Biochemist: One aspartate sits amid a cluster of acidic side chains on a helical face of our target, the excreted virulence factor EspC from Propionibacteriales. The binder is a nanobody, and both chains are numbered sequentially.

Target: MSKRVSPEEIRASATELEKVADRLDDEFDAFLNRVYDIGPAAGEAEMVGQVVGSGLDEAEVVVIEAVESVVDGLHWFVEALRIMADTYEAAEDQNVQHVEEAWPGD

Starting nanobody: EVQLVESGGGLVQAGGSLGLSCSASGLTVSDNSMGWYRQAPGKQREFVARINKSGYKRYADTVKGRFTISRDNAKNTVYLQMNSLKPEDTAVYYCSSRYGGQPIYWGQGTLVTVSS

The predicted pose of the binder on its target:
């Protein structure tokens, strides 16, 4: 006899994963801002539409894209968990209704 | 080359709404993580909202429930709908892209002033 999947437990896991993903995203943004001066505080950032942070080499771009992909993947998984919780909740509601209809209070 | 042009800023009363646009050229908004940041006078830049390549949207705690980021891939434009504005939202708002095989890009910014 297996334990029923709890939509509430799945949603709690999604929320905890979201906190981790958001923190990684924040720390990465802070790192990029400090290392590459990509914020608007630099005088060169006031130039309209100009490239800020020019001089990234191919290795730096690859690392940046890799971290962005990890953050994006984690956020995607958060949404998948929430969809899963909704799906399990809907299925459990239908199962309860079907049992009640099959046994209409005899 | 790559340009990000913000528009839609202005003066609005507290409790009001304002929609910002960021028109991009030289990059595809659906291929990049696009963000909105703001900087109030005398303060450091702060994150406001981000929409990643898969469409996941993230907001700073101070704007959750009031602001909505979105994009229109056909117009290559990112939006920030700002509702229930407060004087604390007064800042220059910047659109940004963090990657896509290119340097990090910023627009020129658009000023939003919220009067009480």
């Amino acid at each position: 006899m297996s334990k029923r999947v709890s939509p509430e437990e799945i949603r709690a896991s999604a929320t905890e994963l979201e906190k981790v993903a958001d923190r990684l995203d924040d720390e990465f943004d802070a790192f990029l801002n400090r290392v590459y001066d990509i914020g608007p505080a630099a005088g060169e950032a006031e130039m309209v539409g100009q490239v800020v942070g020019s001089g990234l080499d191919e290795a730096e771009v690859v690392v940046i894209e890799a971290v962005e992909s990890v953050v994006d993947g984690l956020h995607w998984f958060v949404e998948a968990l929430r969809i899963m919780a909704d799906t399990y909740e809907a299925a459990e509601d239908q199962n309860v209704q079907h049992v009640e209809e099959a046994w209409p209070g005899d | 080359e790559v340009q990000l042009v913000e528009s839609g800023g202005g003066l609005v009363q507290a409790g009001g709404s304002l929609g910002l646009s960021c028109s991009a050229s030289g990059l595809t908004v659906s291929d990049n993580s696009m963000g909105w940041y703001r900087q109030a006078p005398g303060k450091q830049r702060e994150f406001v909202a981000r929409i990643n390549k898969s469409g996941y949207k993230r907001y700073a705690d101070t704007v959750k429930g009031r602001f909505t980021i979105s994009r229109d891939n056909a117009k290559n434009t990112v939006y920030l709908q700002m509702n229930s504005l407060k004087p604390e939202d007064t800042a220059v708002y910047y659109c940004s892209s963090r990657y896509g095989g290119q340097p990090i890009y910023w627009g020129q910014g658009t000023l939003v002033t919220v009067s009480s």

What does that aspartate meet?

Structural biologist: It is target D25, and it forms salt bridges with binder R50 and R58 in CDR2 and R98 in CDR3. All structures and binding effects here are computed, not measured. Each trial mutates the best nanobody so far, the incumbent.

Biochemist: True or false: compared with the starting design, R58L+I104S changes binding very little.

Structural biologist: False; predicted binding deteriorates. Leucine cannot replace the salt bridges from binder R58 to target D22, D25 and D26, and serine lacks the hydrophobic bulk that I104 in CDR3 rests against target I38. The variant has no reliable pose, so either loss could be responsible. The starting design stays.

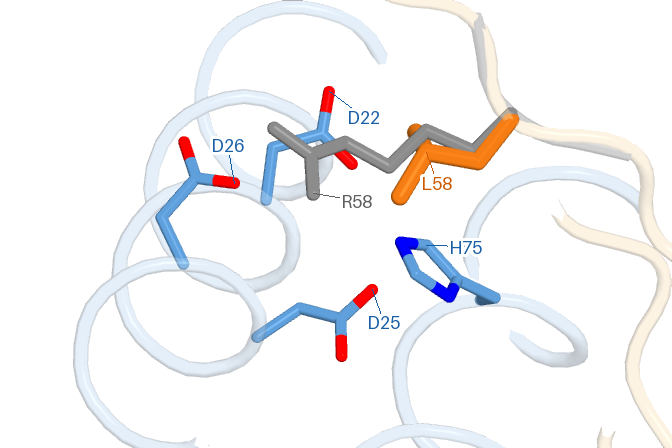
R58L laid onto the earlier pose near target D22, D25, D26 and H75, with the old side chain gray, the new one orange and target residues blue. Only one of the repeated predictions is pictured each time, with dashes for its possible hydrogen bonds; some don't hold up in repeat predictions, and the text doesn't count them.

Biochemist: Does N52W+G101N leave binding unchanged?

Structural biologist: No, modelled binding goes up, and this becomes the incumbent. In CDR2, N52 touches only target D72, whereas tryptophan lies across target D25, V71, D72 and H75 and hydrogen-bonds to E68. In CDR3, position 101 loses its backbone hydrogen bond to target E65, and the pose shifts. Broader coverage at 52 is a plausible reason, though neither mutation is isolated.

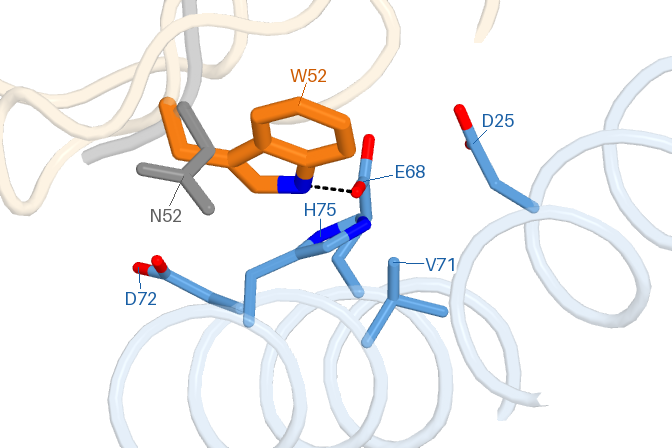
N52W beside target D25, E68, V71, D72 and H75.

Biochemist: Relative to the incumbent, would R50K+S54D be expected to raise or lower binding?

Structural biologist: Lower it, most likely, and by a lot. Binder R50 bridges target D25 and D29, while binder S54 hydrogen-bonds to target D72. No trustworthy pose emerges, but lysine may span the carboxylates less well than arginine, and the new aspartate would face a like charge.

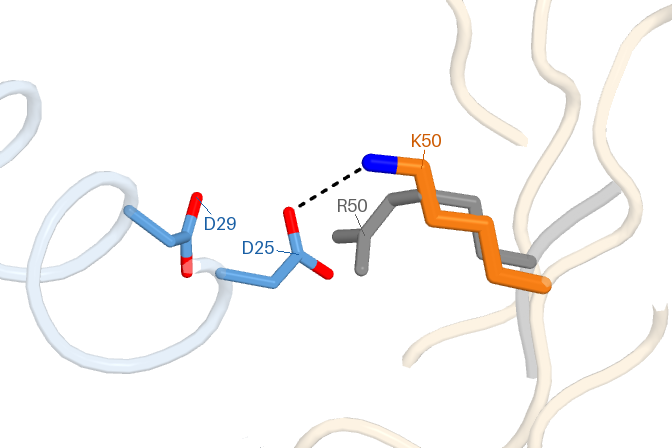
R50K with target D25 and D29.

Biochemist: Could Y56D+R98G boost affinity for the target?

Structural biologist: No, it is predicted to reduce binding sharply. Binder R98 pairs with target D25, D29 and E68 and lies against F28 and L32; glycine offers neither charge nor bulk. In CDR2, aspartate replaces a ring resting on target H75 and E79. The variant cannot be placed with confidence, and both changes look costly.

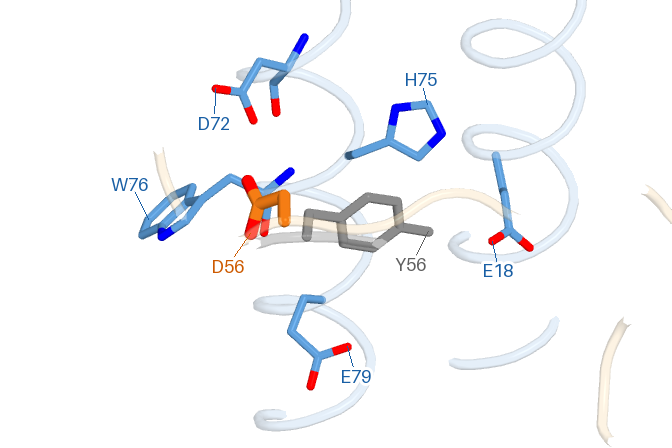
Y56D near target E18, H75, W76 and E79.

Biochemist: Is binding impaired by R50K+R58N?

Structural biologist: Yes, severely, in the prediction. These CDR2 arginines together engage target D22, D25, D26 and D29. Lysine keeps a charge but has fewer hydrogen-bond donors, and asparagine is short and neutral. Without a dependable pose, I can only infer that the acidic patch is poorly matched.

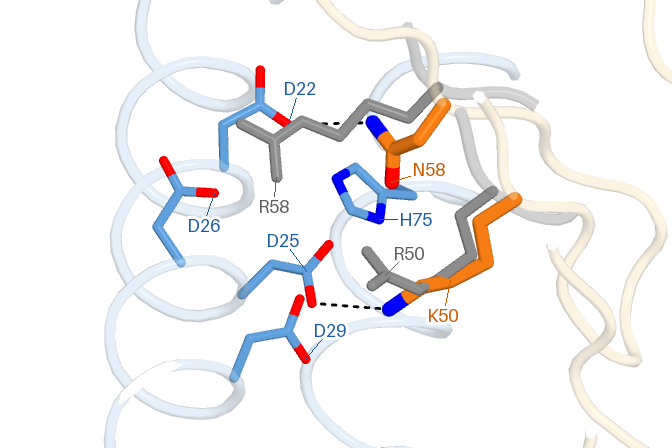
R50K+R58N facing target D22, D25, D26 and D29.

Biochemist: True or false: against the incumbent, S33N+W52R makes little difference.

Structural biologist: False; computed binding improves, and both mutations carry forward. Binder R52 keeps the contact with target V71, adds salt bridges to D25 and D72, and hydrogen-bonds to the E68 backbone. In CDR1, N33 only grazes target E68, where serine makes a hydrogen bond, and binder S54 lets go of target D72. The added charge pairing may outweigh those losses, but the gain belongs to the pair.

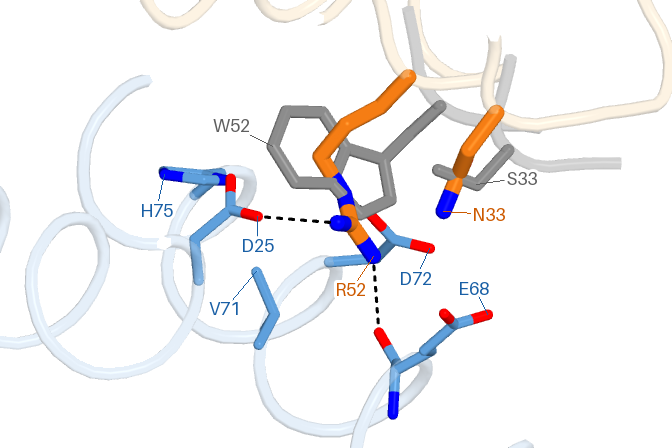
S33N+W52R among target D25, E68, V71 and D72.

Biochemist: Does N32Y+R58K leave binding as it is?

Structural biologist: No, predicted binding falls steeply. Position 32 in CDR1 has no lasting target contact before or after. Binder R58 pairs with target D22 and D26, whereas lysine pairs with D25 and D26 in a shifted pose. Binder R50 also loses its bridge to target D26, so the wider network may be disturbed.

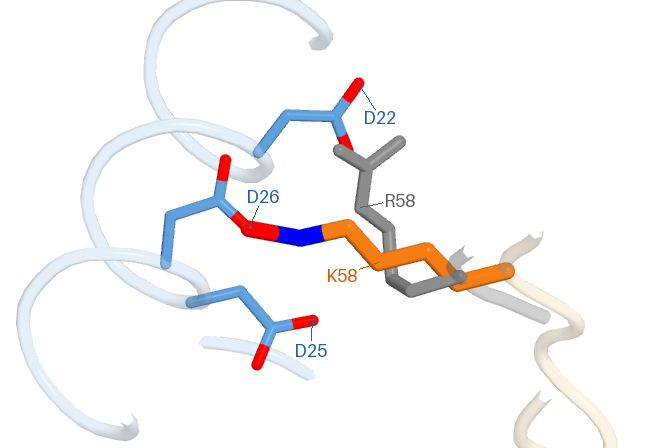
R58K beside target D22, D25 and D26.

Biochemist: Would you expect Y99K+N101A to raise or lower binding?

Structural biologist: Neither; it is predicted to stay about level, so the incumbent remains. In CDR3, neither tyrosine nor lysine at 99 holds a steady contact. Binder N101 makes a backbone hydrogen bond with target L56; alanine instead bonds through its backbone to target E65 and nestles against V61 and I64. The pose shifts and binder P103 leaves target Y36 and L56, so gains and losses may cancel.

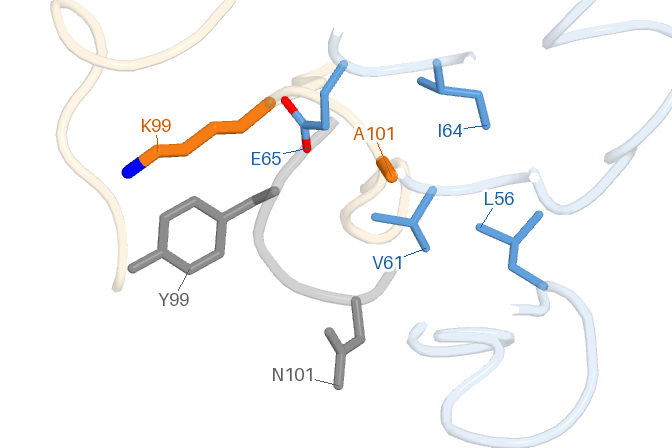
Y99K+N101A, with the old binder laid onto the new pose, near target L56, V61, I64 and E65.

Biochemist: Could R58K+N101A strengthen binding?

Structural biologist: No, the expected result is much weaker binding. Binder K58 keeps the bridge to target D26 but loses D22, while A101 merely brushes the target. The pose moves, and framework Y37 loses its hydrogen bonds to target D29 and N33. Since N101A is tolerated alongside Y99K, suspicion falls on R58K.

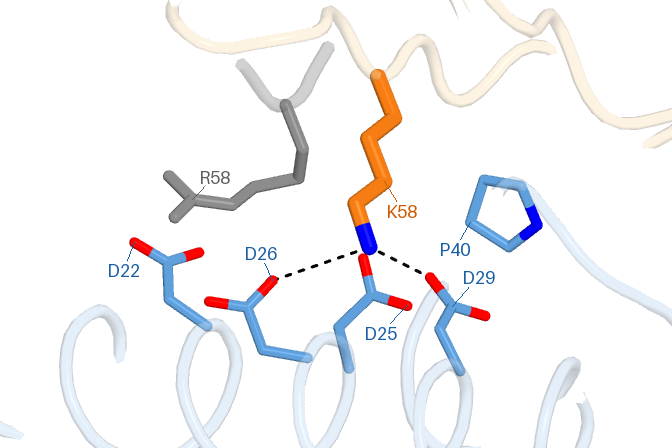
R58K with target D22, D25, D26, D29 and P40.

Biochemist: Is binding impaired by R58K+Y99K?

Structural biologist: Yes, modelled binding is badly impaired, and no convincing pose appears. Binder Y99 has no steady contact to lose, whereas R58 holds target D22 and D26. Y99K and N101A are tolerated together, yet each fares badly with R58K. I infer that position 58 needs more than positive charge, perhaps the reach and flat hydrogen-bonding surface of arginine's guanidinium group.

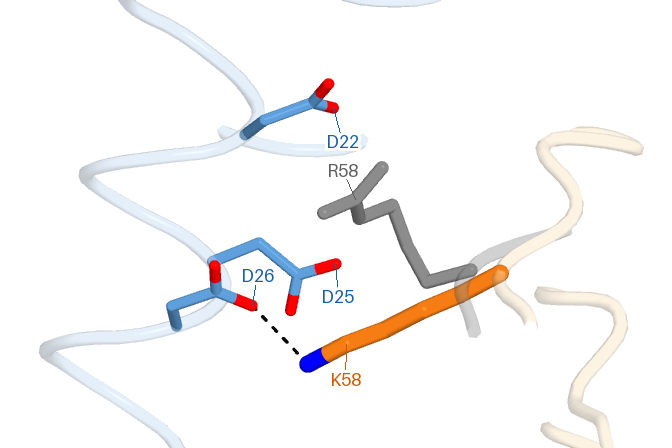
R58K opposite target D22, D25 and D26.

Biochemist: True or false: Y56L+R58E changes binding very little.

Structural biologist: False; predicted binding deteriorates greatly. Binder Y56 hydrogen-bonds to target E18 and D22, which a leucine side chain cannot do. Glutamate at 58 would bring negative charge to target D22 and D26. Repulsion is a reasonable guess, though the new pose is too uncertain to show it.

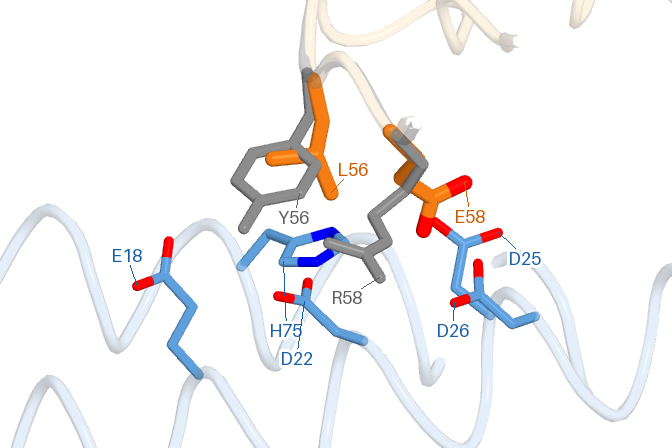
Y56L+R58E laid onto the earlier pose near target E18, D22, D25, D26 and H75.

Biochemist: Does R52S+Q102E leave binding unchanged?

Structural biologist: No, computed binding goes far down. Serine at binder 52 hydrogen-bonds to target D72, but gives up arginine's salt bridges to D25 and D72 and its contact with V71. In CDR3, Q102 rests on target V51, which glutamate only skims. Both mutations make the binder more negative, which probably suits this acidic target poorly.

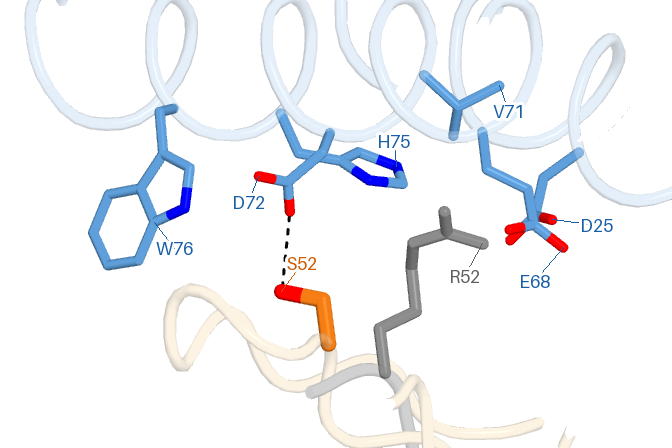
R52S near target D25, E68, V71 and D72.

Biochemist: Relative to the incumbent, should R52M+Y56P raise or lower binding?

Structural biologist: Raise it, according to the prediction, giving a new incumbent. Binder M52 trades salt bridges for a fit against target V71, D72 and H75. Proline at 56 drops tyrosine's hydrogen bonds to target E18 and D22 and sits against H75 and W76. The pose shifts, and binder N33 now hydrogen-bonds to target E68. Close nonpolar packing may compensate for the lost polar contacts, though I cannot divide the credit.

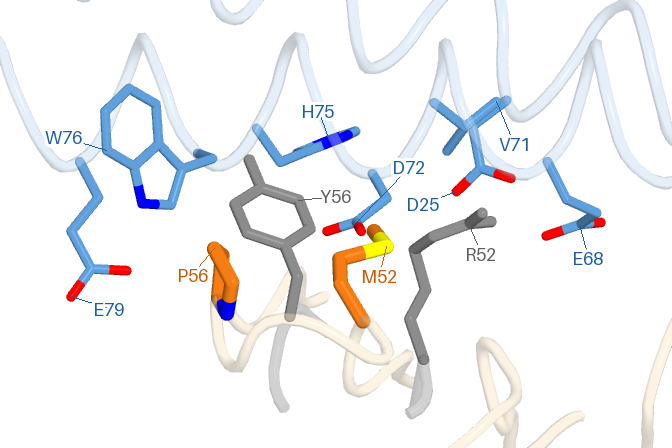
R52M+Y56P beside target V71, D72, H75 and W76.

Biochemist: Could M52K+P103L boost affinity?

Structural biologist: No, a large drop is predicted, with no reliable pose. Binder M52 covers target V71, D72 and H75, and P103 in CDR3 touches target Y36 and L56. Lysine may pack less well, or losing proline may loosen the loop. Arginine is accepted at 52 earlier, so positive charge alone is an unlikely explanation.

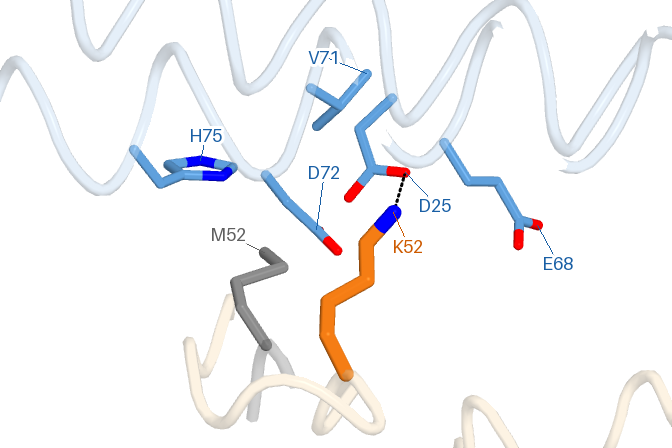
M52K among target D25, E68, V71, D72 and H75.

Biochemist: Does N33S+R58H impair binding?

Structural biologist: Yes, predicted binding suffers heavily. Binder N33 hydrogen-bonds to both the backbone and side chain of target E68, and binder R58 bridges target D22, D25 and D26 while leaning on H75. The variant's placement is unresolved, but both replacements are shorter, and a mostly neutral histidine probably cannot sustain those bridges.

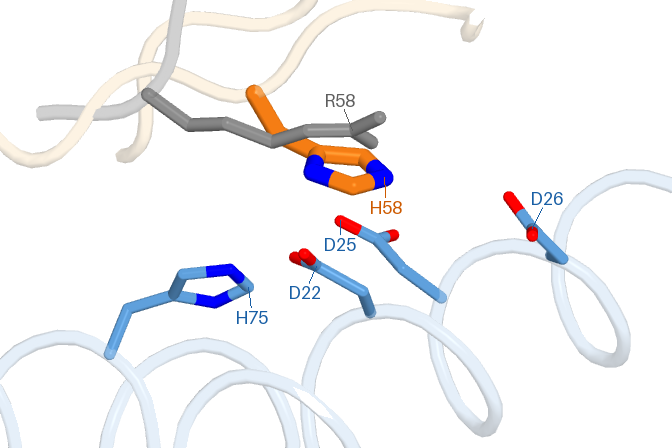
R58H with target D22, D25, D26 and H75.

Biochemist: True or false: compared with the incumbent, N33K+Y99L hardly changes binding.

Structural biologist: False; modelled binding deteriorates markedly. Binder K33 exchanges asparagine's hydrogen bonds for salt bridges to target D25 and E68, and leucine at 99 loses tyrosine's glancing touch on target I64 and E65. The pose shifts, separating binder Y37 from target D29. New salt bridges evidently guarantee nothing, perhaps because they disturb the surrounding fit.

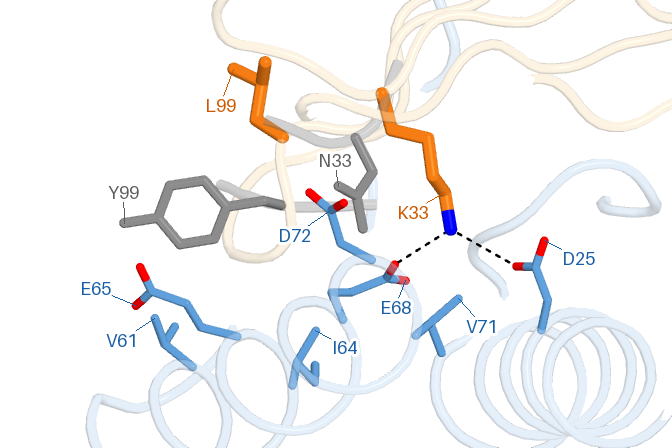
N33K+Y99L near target D25, I64, E65 and E68.

Biochemist: Does N33H+Y99F leave binding unchanged?

Structural biologist: No, predicted binding drops a long way. Binder H33 keeps the hydrogen bond to the backbone of target E68, loses the one to its side chain and touches D72, while binder F99 settles against target E68. Binder M52 slips off target D72, and binder R50 and R98 each lose some contact with target D25. These modest changes do not fully explain so large a drop.

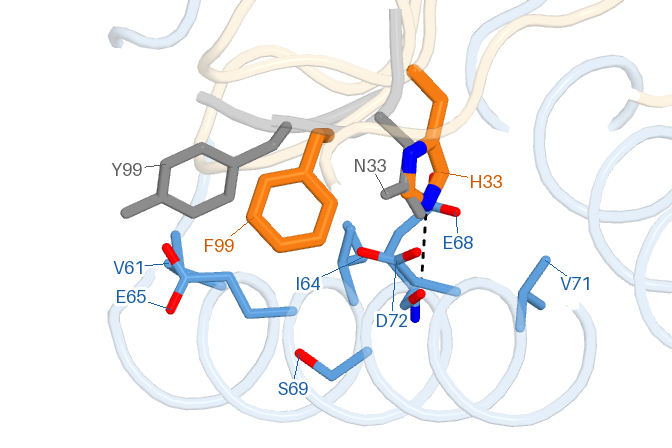
N33H+Y99F near target I64, E65, E68 and D72.

Biochemist: Which design comes out best overall?

Structural biologist: The one from the R52M+Y56P trial. It differs from the start by S33N+N52M+Y56P+G101N and is predicted to bind far better, with a confidently modelled interface.

Final nanobody: EVQLVESGGGLVQAGGSLGLSCSASGLTVSDNNMGWYRQAPGKQREFVARIMKSGPKRYADTVKGRFTISRDNAKNTVYLQMNSLKPEDTAVYYCSSRYGNQPIYWGQGTLVTVSS

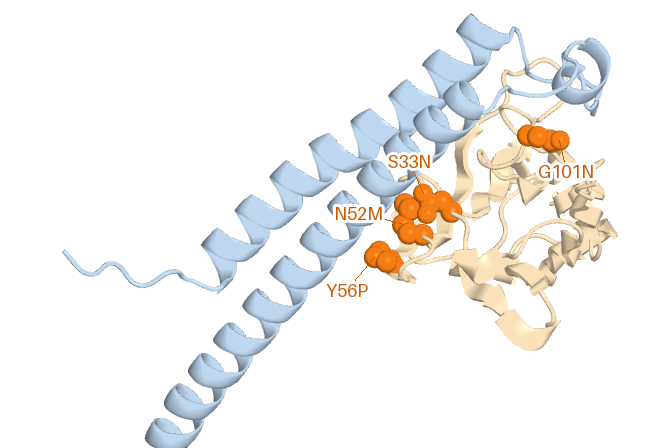
The whole final complex, with the target pale blue, the binder pale orange and side chains that differ from the start as orange spheres.

Biochemist: What does this target want from a binder?

Structural biologist: The predictions favor arginines at binder 50, 58 and 98, facing target D22, D25, D26, D29 and E68. The case is strongest at 58, where every variant with a replacement fares worse, even with lysine. Support for 50 and 98 rests on their contacts and on fewer paired mutations.

Beside that charged core, they favor a side chain at binder 52 long enough to reach target V71. Tryptophan, arginine and methionine each appear in an improvement, and the best combination is methionine with proline at 56 against target H75 and W76. Asparagine at binder 33 suits target E68, while binder P103 and I104 supply nonpolar contact with target Y36, L56 and I38.

Since all mutations come in pairs, these preferences are inferences. They argue against putting acidic residues opposite this acidic face, shrinking the side chains that carry the interface, or assuming that lysine can stand in for arginine.